# Fitting a minibinder to 6-carboxy-5,6,7,8-tetrahydropterin synthase

How does a small helical protein hold on to a surface made largely of loops? That was the problem posed by this site on 6-carboxy-5,6,7,8-tetrahydropterin synthase from Bacteroidota. Charged side chains, histidines and exposed backbone lay among small nonpolar patches, and any polar group that a binder covered would need a partner to replace the water it lost. Every structure and binding effect that follows was computed; none was measured.

The target sequence: MIQITRRETFNAAHRLFNPKWSEEKNYEVFGPCSKVHGHNWELFVTVIGEVAEDTGFVVDLKALSRTMREEVISKVDHTYLNEDVAFLAGKLPTTENFAIAIWDILKPAIKQKHGVDLYKIKLTETANHYVEYFGH

The starting binder, 73 residues long: GESKMERLKRELAKYIRKQFKENGKTYKEQFGFFMEFANENLNFDDPDEEEAEYIDELLEFFKELYKKLKAEQ

Co-folded model of the target and the binder:
Amino acid sequence: MIQITRRETFNAAHRLFNPKWSEEKNYEVFGPCSKVHGHNWELFVTVIGEVAEDTGFVVDLKALSRTMREEVISKVDHTYLNEDVAFLAGKLPTTENFAIAIWDILKPAIKQKHGVDLYKIKLTETANHYVEYFGH
Amino acid sequence: GESKMERLKRELAKYIRKQFKENGKTYKEQFGFFMEFANENLNFDDPDEEEAEYIDELLEFFKELYKKLKAEQ
Repeated sequence: MIQITRRETFNAAHRLFNPKWSEEKNYEVFGPCSKVHGHNWELFVTVIGEVAEDTGFVVDLKALSRTMREEVISKVDHTYLNEDVAFLAGKLPTTENFAIAIWDILKPAIKQKHGVDLYKIKLTETANHYVEYFGH
Repeated sequence: GESKMERLKRELAKYIRKQFKENGKTYKEQFGFFMEFANENLNFDDPDEEEAEYIDELLEFFKELYKKLKAEQ
């Protein structure tokens, strides 16, 4: 079994803000992240499968990229995550919750379209902050 | 005189009106231009406390501006 990773990027704004709390409490808990700010995000999708003898591939990387873009990137790029992204509605858009939501979309889509298993999501918010999620 | 916040709103409005006239008119496209403005004029990726307040106010201003532009279309 071979793991293969595709990287895609997008721009999105968010804030870490609990609407049941005052602005003062939100700032106390989340600091500056309680205010609107934006990032150049990176989404790394790692799939696992067998190398096909006739092609030498685990997966067609262009096809995987298209799946990532159609299912996720097109919905989040140039958006305000807190308000504009249906699959995040009702969730605090932390990097953790964002990664979990992306996993839940991509796992079935990748299996259905490519016949391989989603192994890992890595979602990078900044150079110093990222989340890796393995589905469990 | 004109405060920094008033200047930022005026400049944002000018930029957004131009983009709305010349480019795509969807919320997503115009929000992209808002993000570009914020990145050019403020530390949008890692704002300090004062910049974060400006960005919050600019976002609300942008939303109202966009609604007005769509209504005038």

The binder approached the target with its second helix, its third helix and the loop between them. Each mutant was built from the best design up to that point, which we will call the parent sequence.

## 1. D to N at position 45

Of the two, the parent sequence and the mutant with D to N at position 45, neither was predicted to be the better binder. In the binder's loop, D45 had formed a hydrogen bond with target H39. The neutral amide lay against target G38 instead, so that bond appeared dispensable. The mutation was not kept.

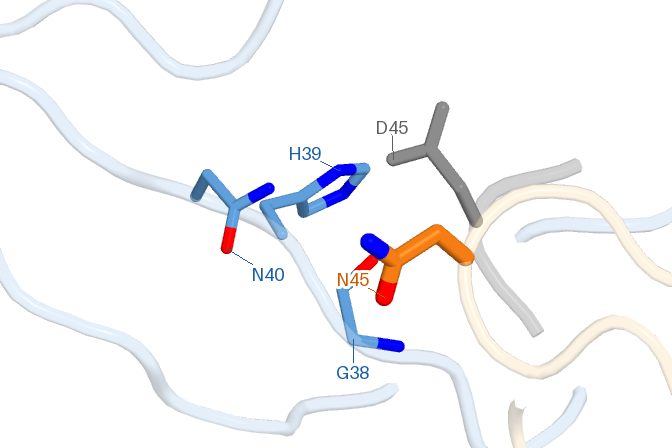
D to N at binder position 45, with the old side chain in gray, the new one in orange, and target G38, H39 and N40 in blue. These views use one predicted model apiece and draw its polar contacts as dashes; the text counts only contacts that most of the models share.

## 2. D to E at position 56

In comparison to the parent sequence, the binder carrying D to E at position 56 showed essentially no change in predicted affinity. From the third helix, D56 made a salt bridge with target K35 and a hydrogen bond to the backbone of target V36. The longer acid preserved both, which probably explained the tie. The parent sequence stayed.

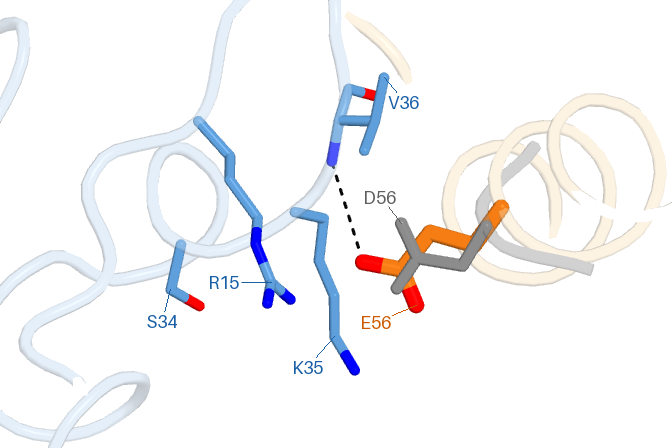
D to E at position 56, beside target R15, S34, K35 and V36.

## 3. L to A at position 59

Next to the parent sequence, the mutant with L to A at position 59 was predicted to bind worse. L59, also in the third helix, had rested against target V36 and Y80, and without it the mutant could not be placed reliably on the target. A methyl group was presumably too short to cover that nonpolar patch, and L59 was retained.

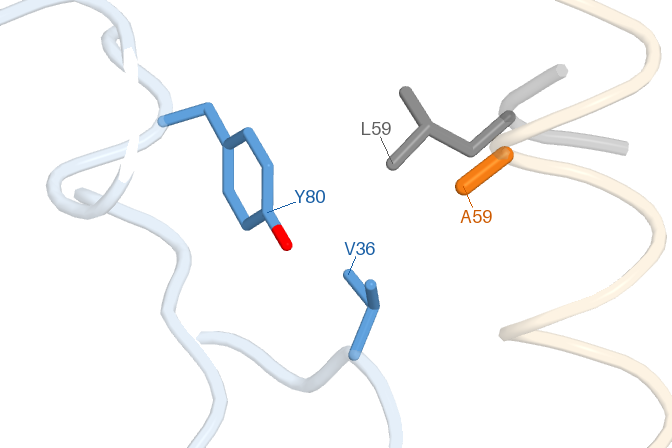
L to A at position 59, with target V36 and Y80.

## 4. K to Q at position 28

With K to Q at position 28, predicted binding went up. K28, in the second helix, had hydrogen-bonded to the backbone of target S74 and leaned on H78. Glutamine did the same, while also bonding to the target's backbone at D77 and touching T79. An amide can both donate and accept hydrogen bonds, and costs less to bury than a charge, which may have suited this exposed backbone. This mutant became the parent sequence.

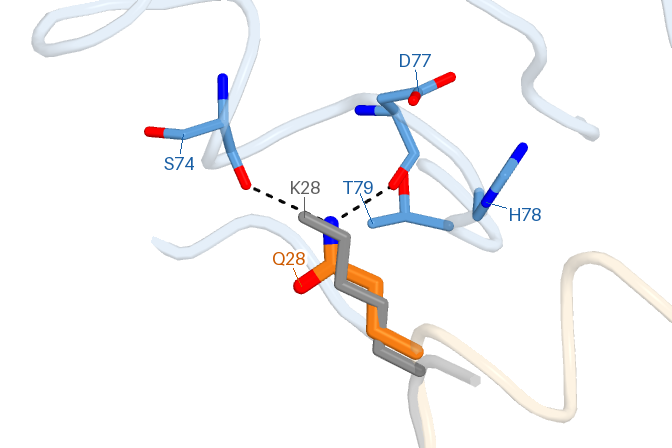
K to Q at position 28, near target S74, D77, H78 and T79.

## 5. Q to R at position 28

Between the parent sequence and the mutant with Q to R at position 28, the better predicted binder was the parent. Arginine kept the bonds to the backbone of target S74 and D77 but lost touch with H78, which binder M35 now met. Those bonds alone evidently were not enough. Since lysine had also trailed glutamine, a long cationic side chain seemed a poorer fit, and Q28 stayed.

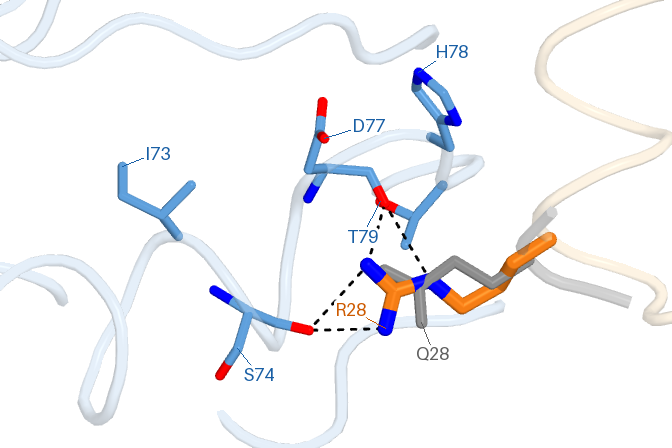
Q to R at position 28, among target I73, S74, D77, H78 and T79.

## 6. D to S at position 45

The binder carrying D to S at position 45 showed about the same computed affinity as the parent sequence. In this parent, D45 only grazed target H37, G38 and H39, and serine did likewise. The position seemed indifferent to which small polar residue it held, and the mutation was dropped.

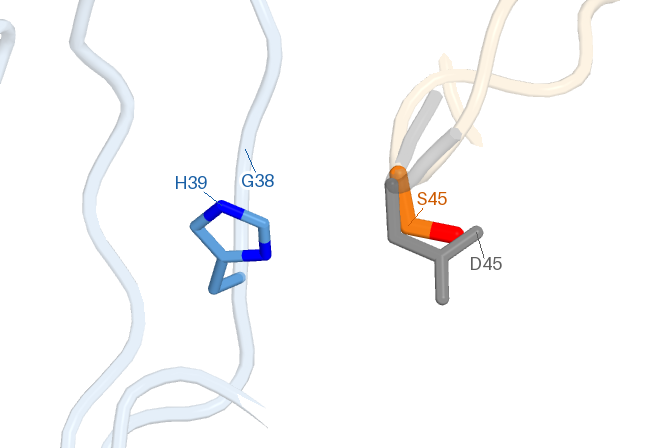
D to S at position 45, next to target G38 and H39.

## 7. F to T at position 44 and A to E at position 52

The mutant combining F to T at position 44 with A to E at position 52 was predicted to bind far worse than the parent sequence. Binder F44 had lain across target A13, H37 and G38, pairing its backbone with that of G38, while binder A52 sat against target K35. No dependable complex emerged for the mutant. Losing the ring or crowding the lysine could each have been responsible, and neither mutation was kept.

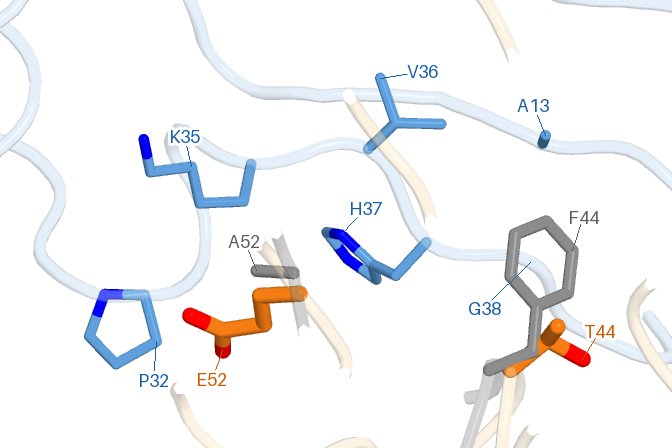
F to T at position 44 and A to E at position 52, with target A13, P32, K35, V36, H37 and G38.

## 8. I to A at position 55

For I to A at position 55, predicted binding rose above that of the parent sequence. I55, in the third helix, had pressed on target V36, which alanine hardly reached. Yet binder F44 now met V36, binder M35 reached target A13, and binder A52 touched target P32. Removing a branched side chain may have let its neighbours settle closer. This mutant became the parent sequence.

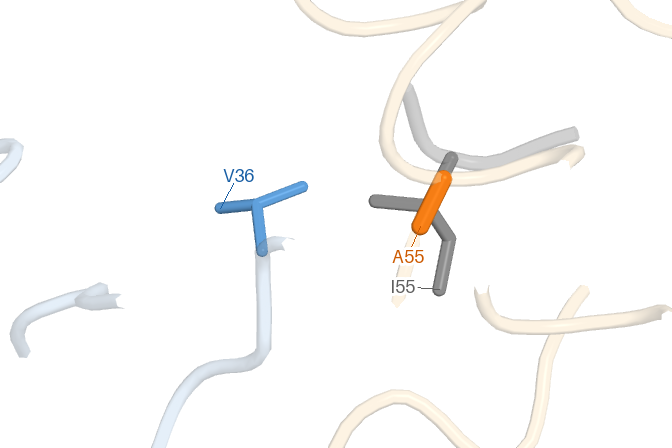
I to A at position 55, opposite target V36.

## 9. D to L at position 56

Of the parent sequence and the mutant with D to L at position 56, the parent was expected to bind better. Leucine lay against target R15 and V36 but gave up the salt bridge to K35 and the backbone hydrogen bond. Binder Y27 gained a bond to target D84. However, binder E60 came near the like charge of target E83, and binder M35, E49 and A52 lost contacts. In this sequence the losses apparently outweighed the gains, so D56 stayed.

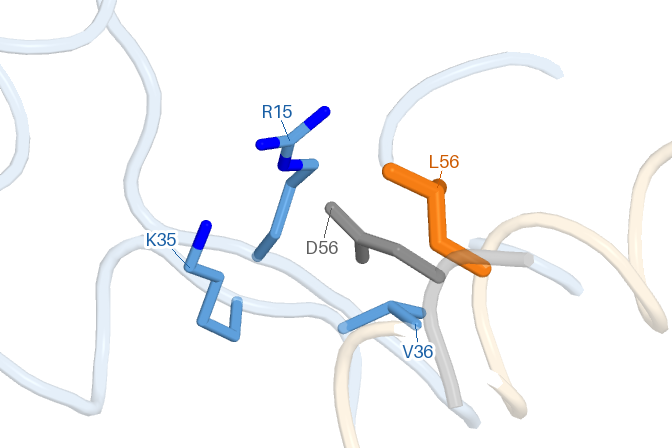
D to L at position 56, with target R15, K35 and V36.

## 10. P to V at position 47

In comparison to the parent sequence, P to V at position 47 brought a loss of predicted affinity. P47, in the binder's loop, had touched target H37, and valine reached P32 and C33 as well. Binder E49 also took over from A52 in touching target P32. The contacts did not explain the loss; perhaps proline's rigidity had helped shape the loop. P47 was retained.

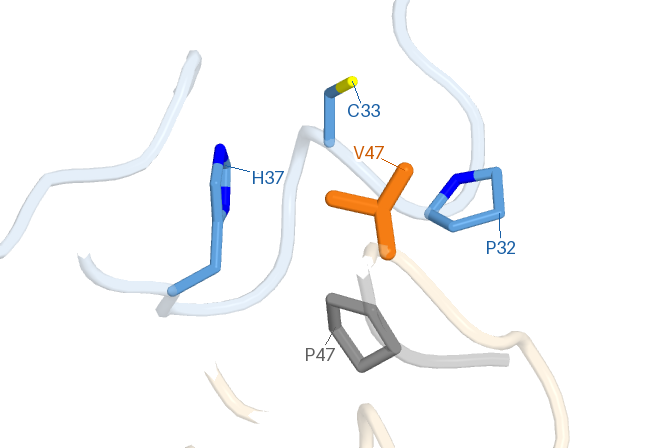
P to V at position 47, near target P32, C33 and H37.

## 11. M to Y at position 35 and D to E at position 56

Next to the parent sequence, the mutant with M to Y at position 35 and D to E at position 56 was modelled as binding far worse. Like the methionine in the second helix, tyrosine covered target N11, A12 and A13, and it added H78. But binder Q28 lost target H78, and binder F31 lost A13. Binder E56 formed its salt bridge with target R15 in place of K35, and lacked the backbone bond to V36.

Because E56 had been harmless in an earlier parent, the rigid tyrosine was the likelier cause, though it was never tested alone. Both mutations were discarded.

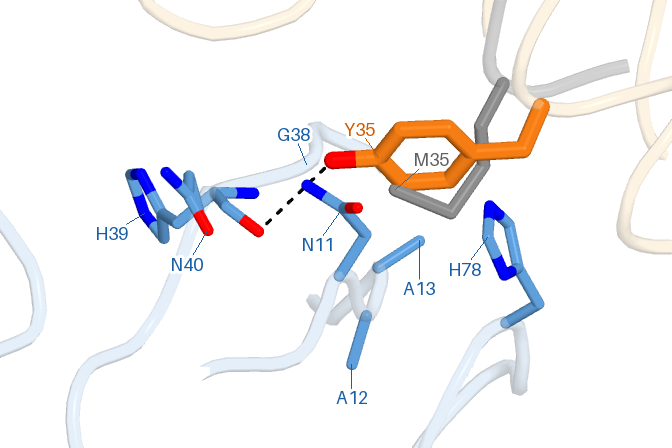
M to Y at position 35, with target N11, A12, A13, G38, H39, N40 and H78.

## 12. F to H at position 44

With F to H at position 44, predicted binding fell steeply. The phenyl ring in the binder's loop had spanned target A13, V36, H37 and G38, and the histidine mutant found no convincing position on the target. Histidine is aromatic too, but smaller and more polar. Together with the earlier threonine mutant, this suggested a need for a large nonpolar side chain. F44 stayed.

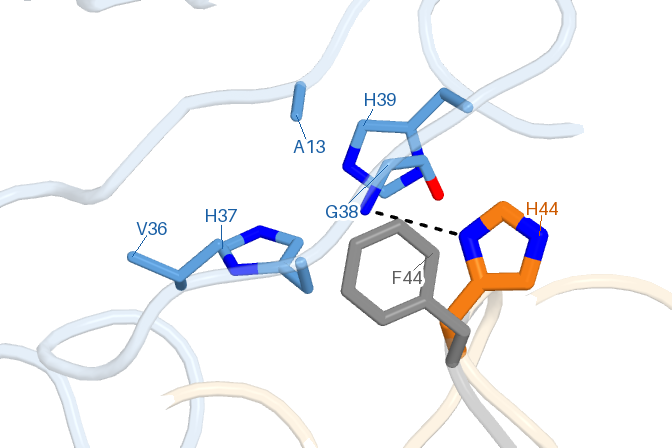
F to H at position 44, facing target A13, V36, H37, G38 and H39.

## 13. E to S at position 49 and D to L at position 56

Of the parent sequence and the mutant with E to S at position 49 and D to L at position 56, the better predicted binder was the mutant. E49, in the loop, had touched the target's Y27, whereas serine made no lasting contact. L56 again met target R15 and V36, and the binder's own Y27 again bonded to target D84. Binder P47 gained target P32, while binder E53 lost a salt bridge to target K35.

L56 alone had been predicted to weaken this same parent, so S49 made the difference in its company. Whether serine would have helped by itself was unknown, and the contacts offered no clear mechanism. Both mutations entered the parent sequence.

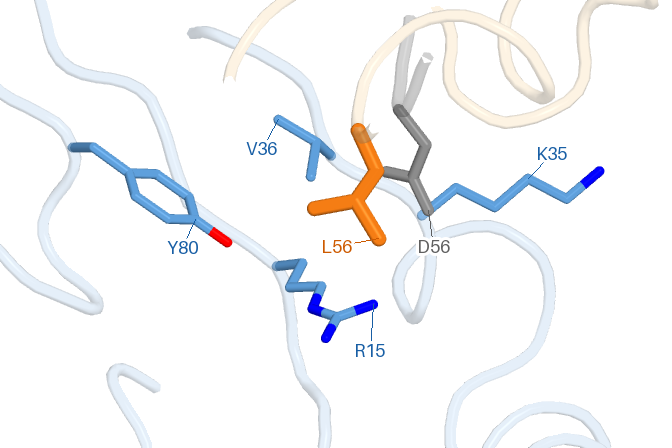
D to L at position 56, beside target R15, K35, V36 and Y80.

## 14. F to P at position 31 and K to R at position 63

The binder carrying F to P at position 31 and K to R at position 63 showed a large loss of predicted affinity. Binder F31 had nestled among target A13, H78, T79 and Y80, and binder K63 had formed salt bridges with target E83 and D84. The mutant's placement was uncertain. Arginine preserved the charge, whereas proline removed the ring and could have distorted the second helix. Proline was thus the stronger suspect, but the effects were not separated. Neither mutation was kept.

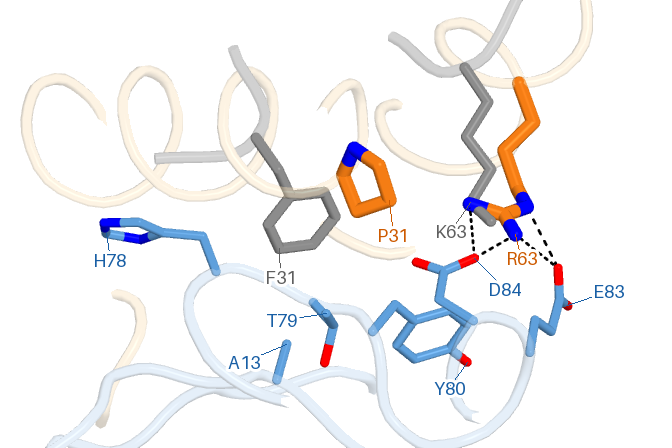
F to P at position 31 and K to R at position 63, with target A13, H78, T79, Y80, E83 and D84.

## 15. Q to F at position 28 and L to V at position 56

Next to the parent sequence, the mutant with Q to F at position 28 and L to V at position 56 was expected to bind far worse. Binder V56 still touched target R15 and V36. Binder F28 kept only target H78, losing T79 and the backbone bonds to S74 and D77. A phenyl ring cannot replace those bonds, which plausibly mattered, although the shorter valine may have contributed. The parent sequence stayed.

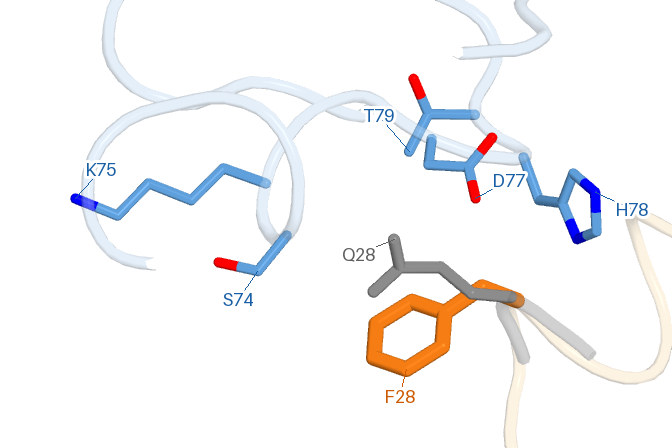
Q to F at position 28, near target S74, K75, D77, H78 and T79.

## 16. F to E at position 31

For F to E at position 31, computed binding was sharply down, and the mutant was set aside. No trustworthy arrangement of the two proteins was found. Glutamate would have put a charge where the ring had covered target A13, H78, T79 and Y80, not far from the acidic D84. With this mutation made alone, the importance of F31 was easier to infer.

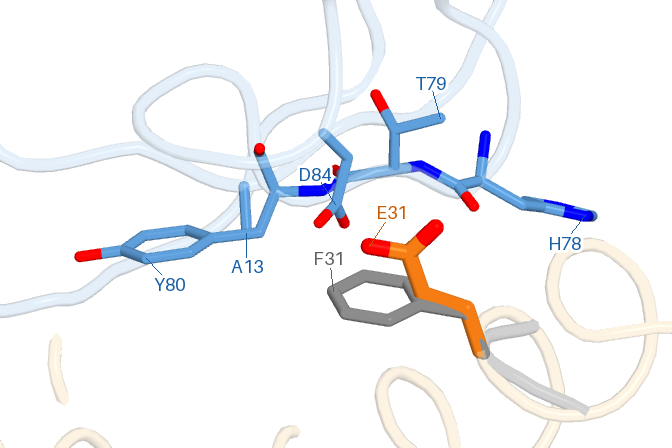
F to E at position 31, with the mutant laid onto the parent's pose near target A13, H78, T79, Y80 and D84.

## 17. L to R at position 56

Between the parent sequence and the mutant with L to R at position 56, the parent was by far the better predicted binder. Leucine had lain against target R15 and V36, and the arginine mutant could not be docked with confidence. A bulky cation near target R15 and K35 probably met repulsion that the acidic and neutral residues had avoided. L56 stayed.

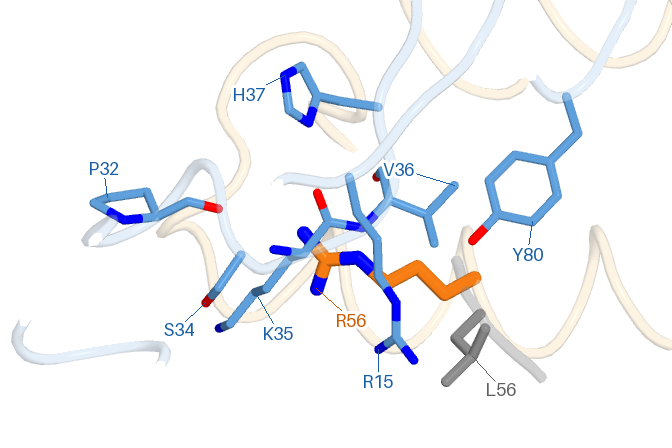
L to R at position 56, with the mutant superimposed on the parent's pose beside target R15, P32, S34, K35, V36, H37 and Y80.

## 18. L to E at position 56

In comparison to the parent sequence, the binder carrying L to E at position 56 showed no appreciable change in predicted affinity. Glutamate still touched target V36 and turned the contact with R15 into a salt bridge, but it also approached the like charge of target E23. Attraction and repulsion may have roughly cancelled, and leucine was retained.

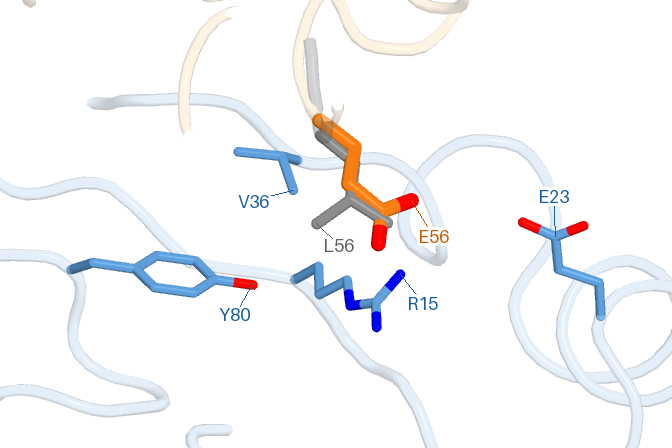
L to E at position 56, with target R15, E23, V36 and Y80.

## 19. Y to P at position 27

Next to the parent sequence, the mutant with Y to P at position 27 was predicted to bind far worse. Binder Y27 had rested against target D84 and hydrogen-bonded to it, and the mutant gave no credible binding geometry. Proline removed that interaction and may also have disturbed the second helix, so the loss could not be assigned to the bond alone. The mutation was rejected.

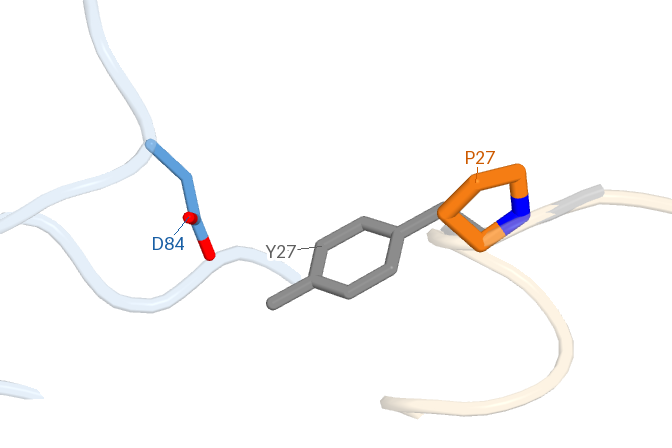
Y to P at position 27, opposite target D84.

## What the target asked of a binder

The best design overall was mutant 13, which carried K to Q at position 28, E to S at position 49, I to A at position 55 and D to L at position 56. It was predicted to bind far better than the starting design, with a confidently modelled interface.

The final sequence: GESKMERLKRELAKYIRKQFKENGKTYQEQFGFFMEFANENLNFDDPDSEEAEYALELLEFFKELYKKLKAEQ

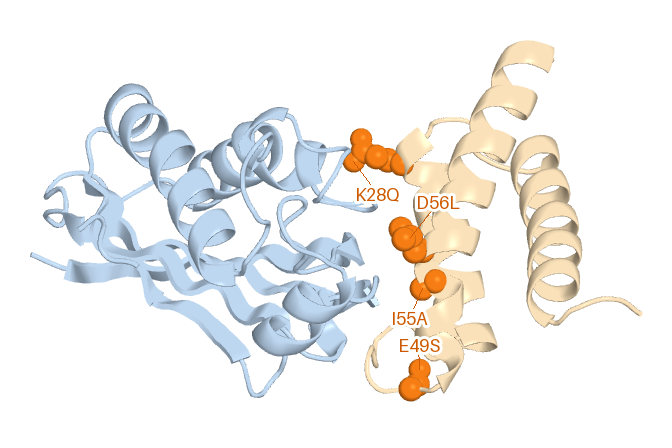
The final complex, with the target in pale blue, the binder in pale orange, and the side chains that differ from the start as orange spheres.

The predictions favored an interface carried by large nonpolar side chains: binder F31 against target A13 and H78 to Y80, binder F44 across target A13 and V36 to G38, and binder L59 on target V36 and Y80. Around these, they preferred a neutral amide at binder position 28 for the target's exposed backbone, proline at 47 and a small residue at 55. Binder position 56 accepted leucine or glutamate when serine occupied 49, and position 45 tolerated each small polar residue tried. Binder Y27 and K63 met the target's acidic edge at D84 and E83, and M35 covered target N11 and A12, though the individual worth of those contacts remained uncertain.

The predictions argued against polar replacements for the binder's F31 and F44, shortening L59, positive charge at 28 or 56, and proline in the second helix. They also suggested caution with a bulky ring at binder position 35. Touching more of the target was no guarantee of better predicted binding, and a mutation that lost on its own could still belong in a winning pair.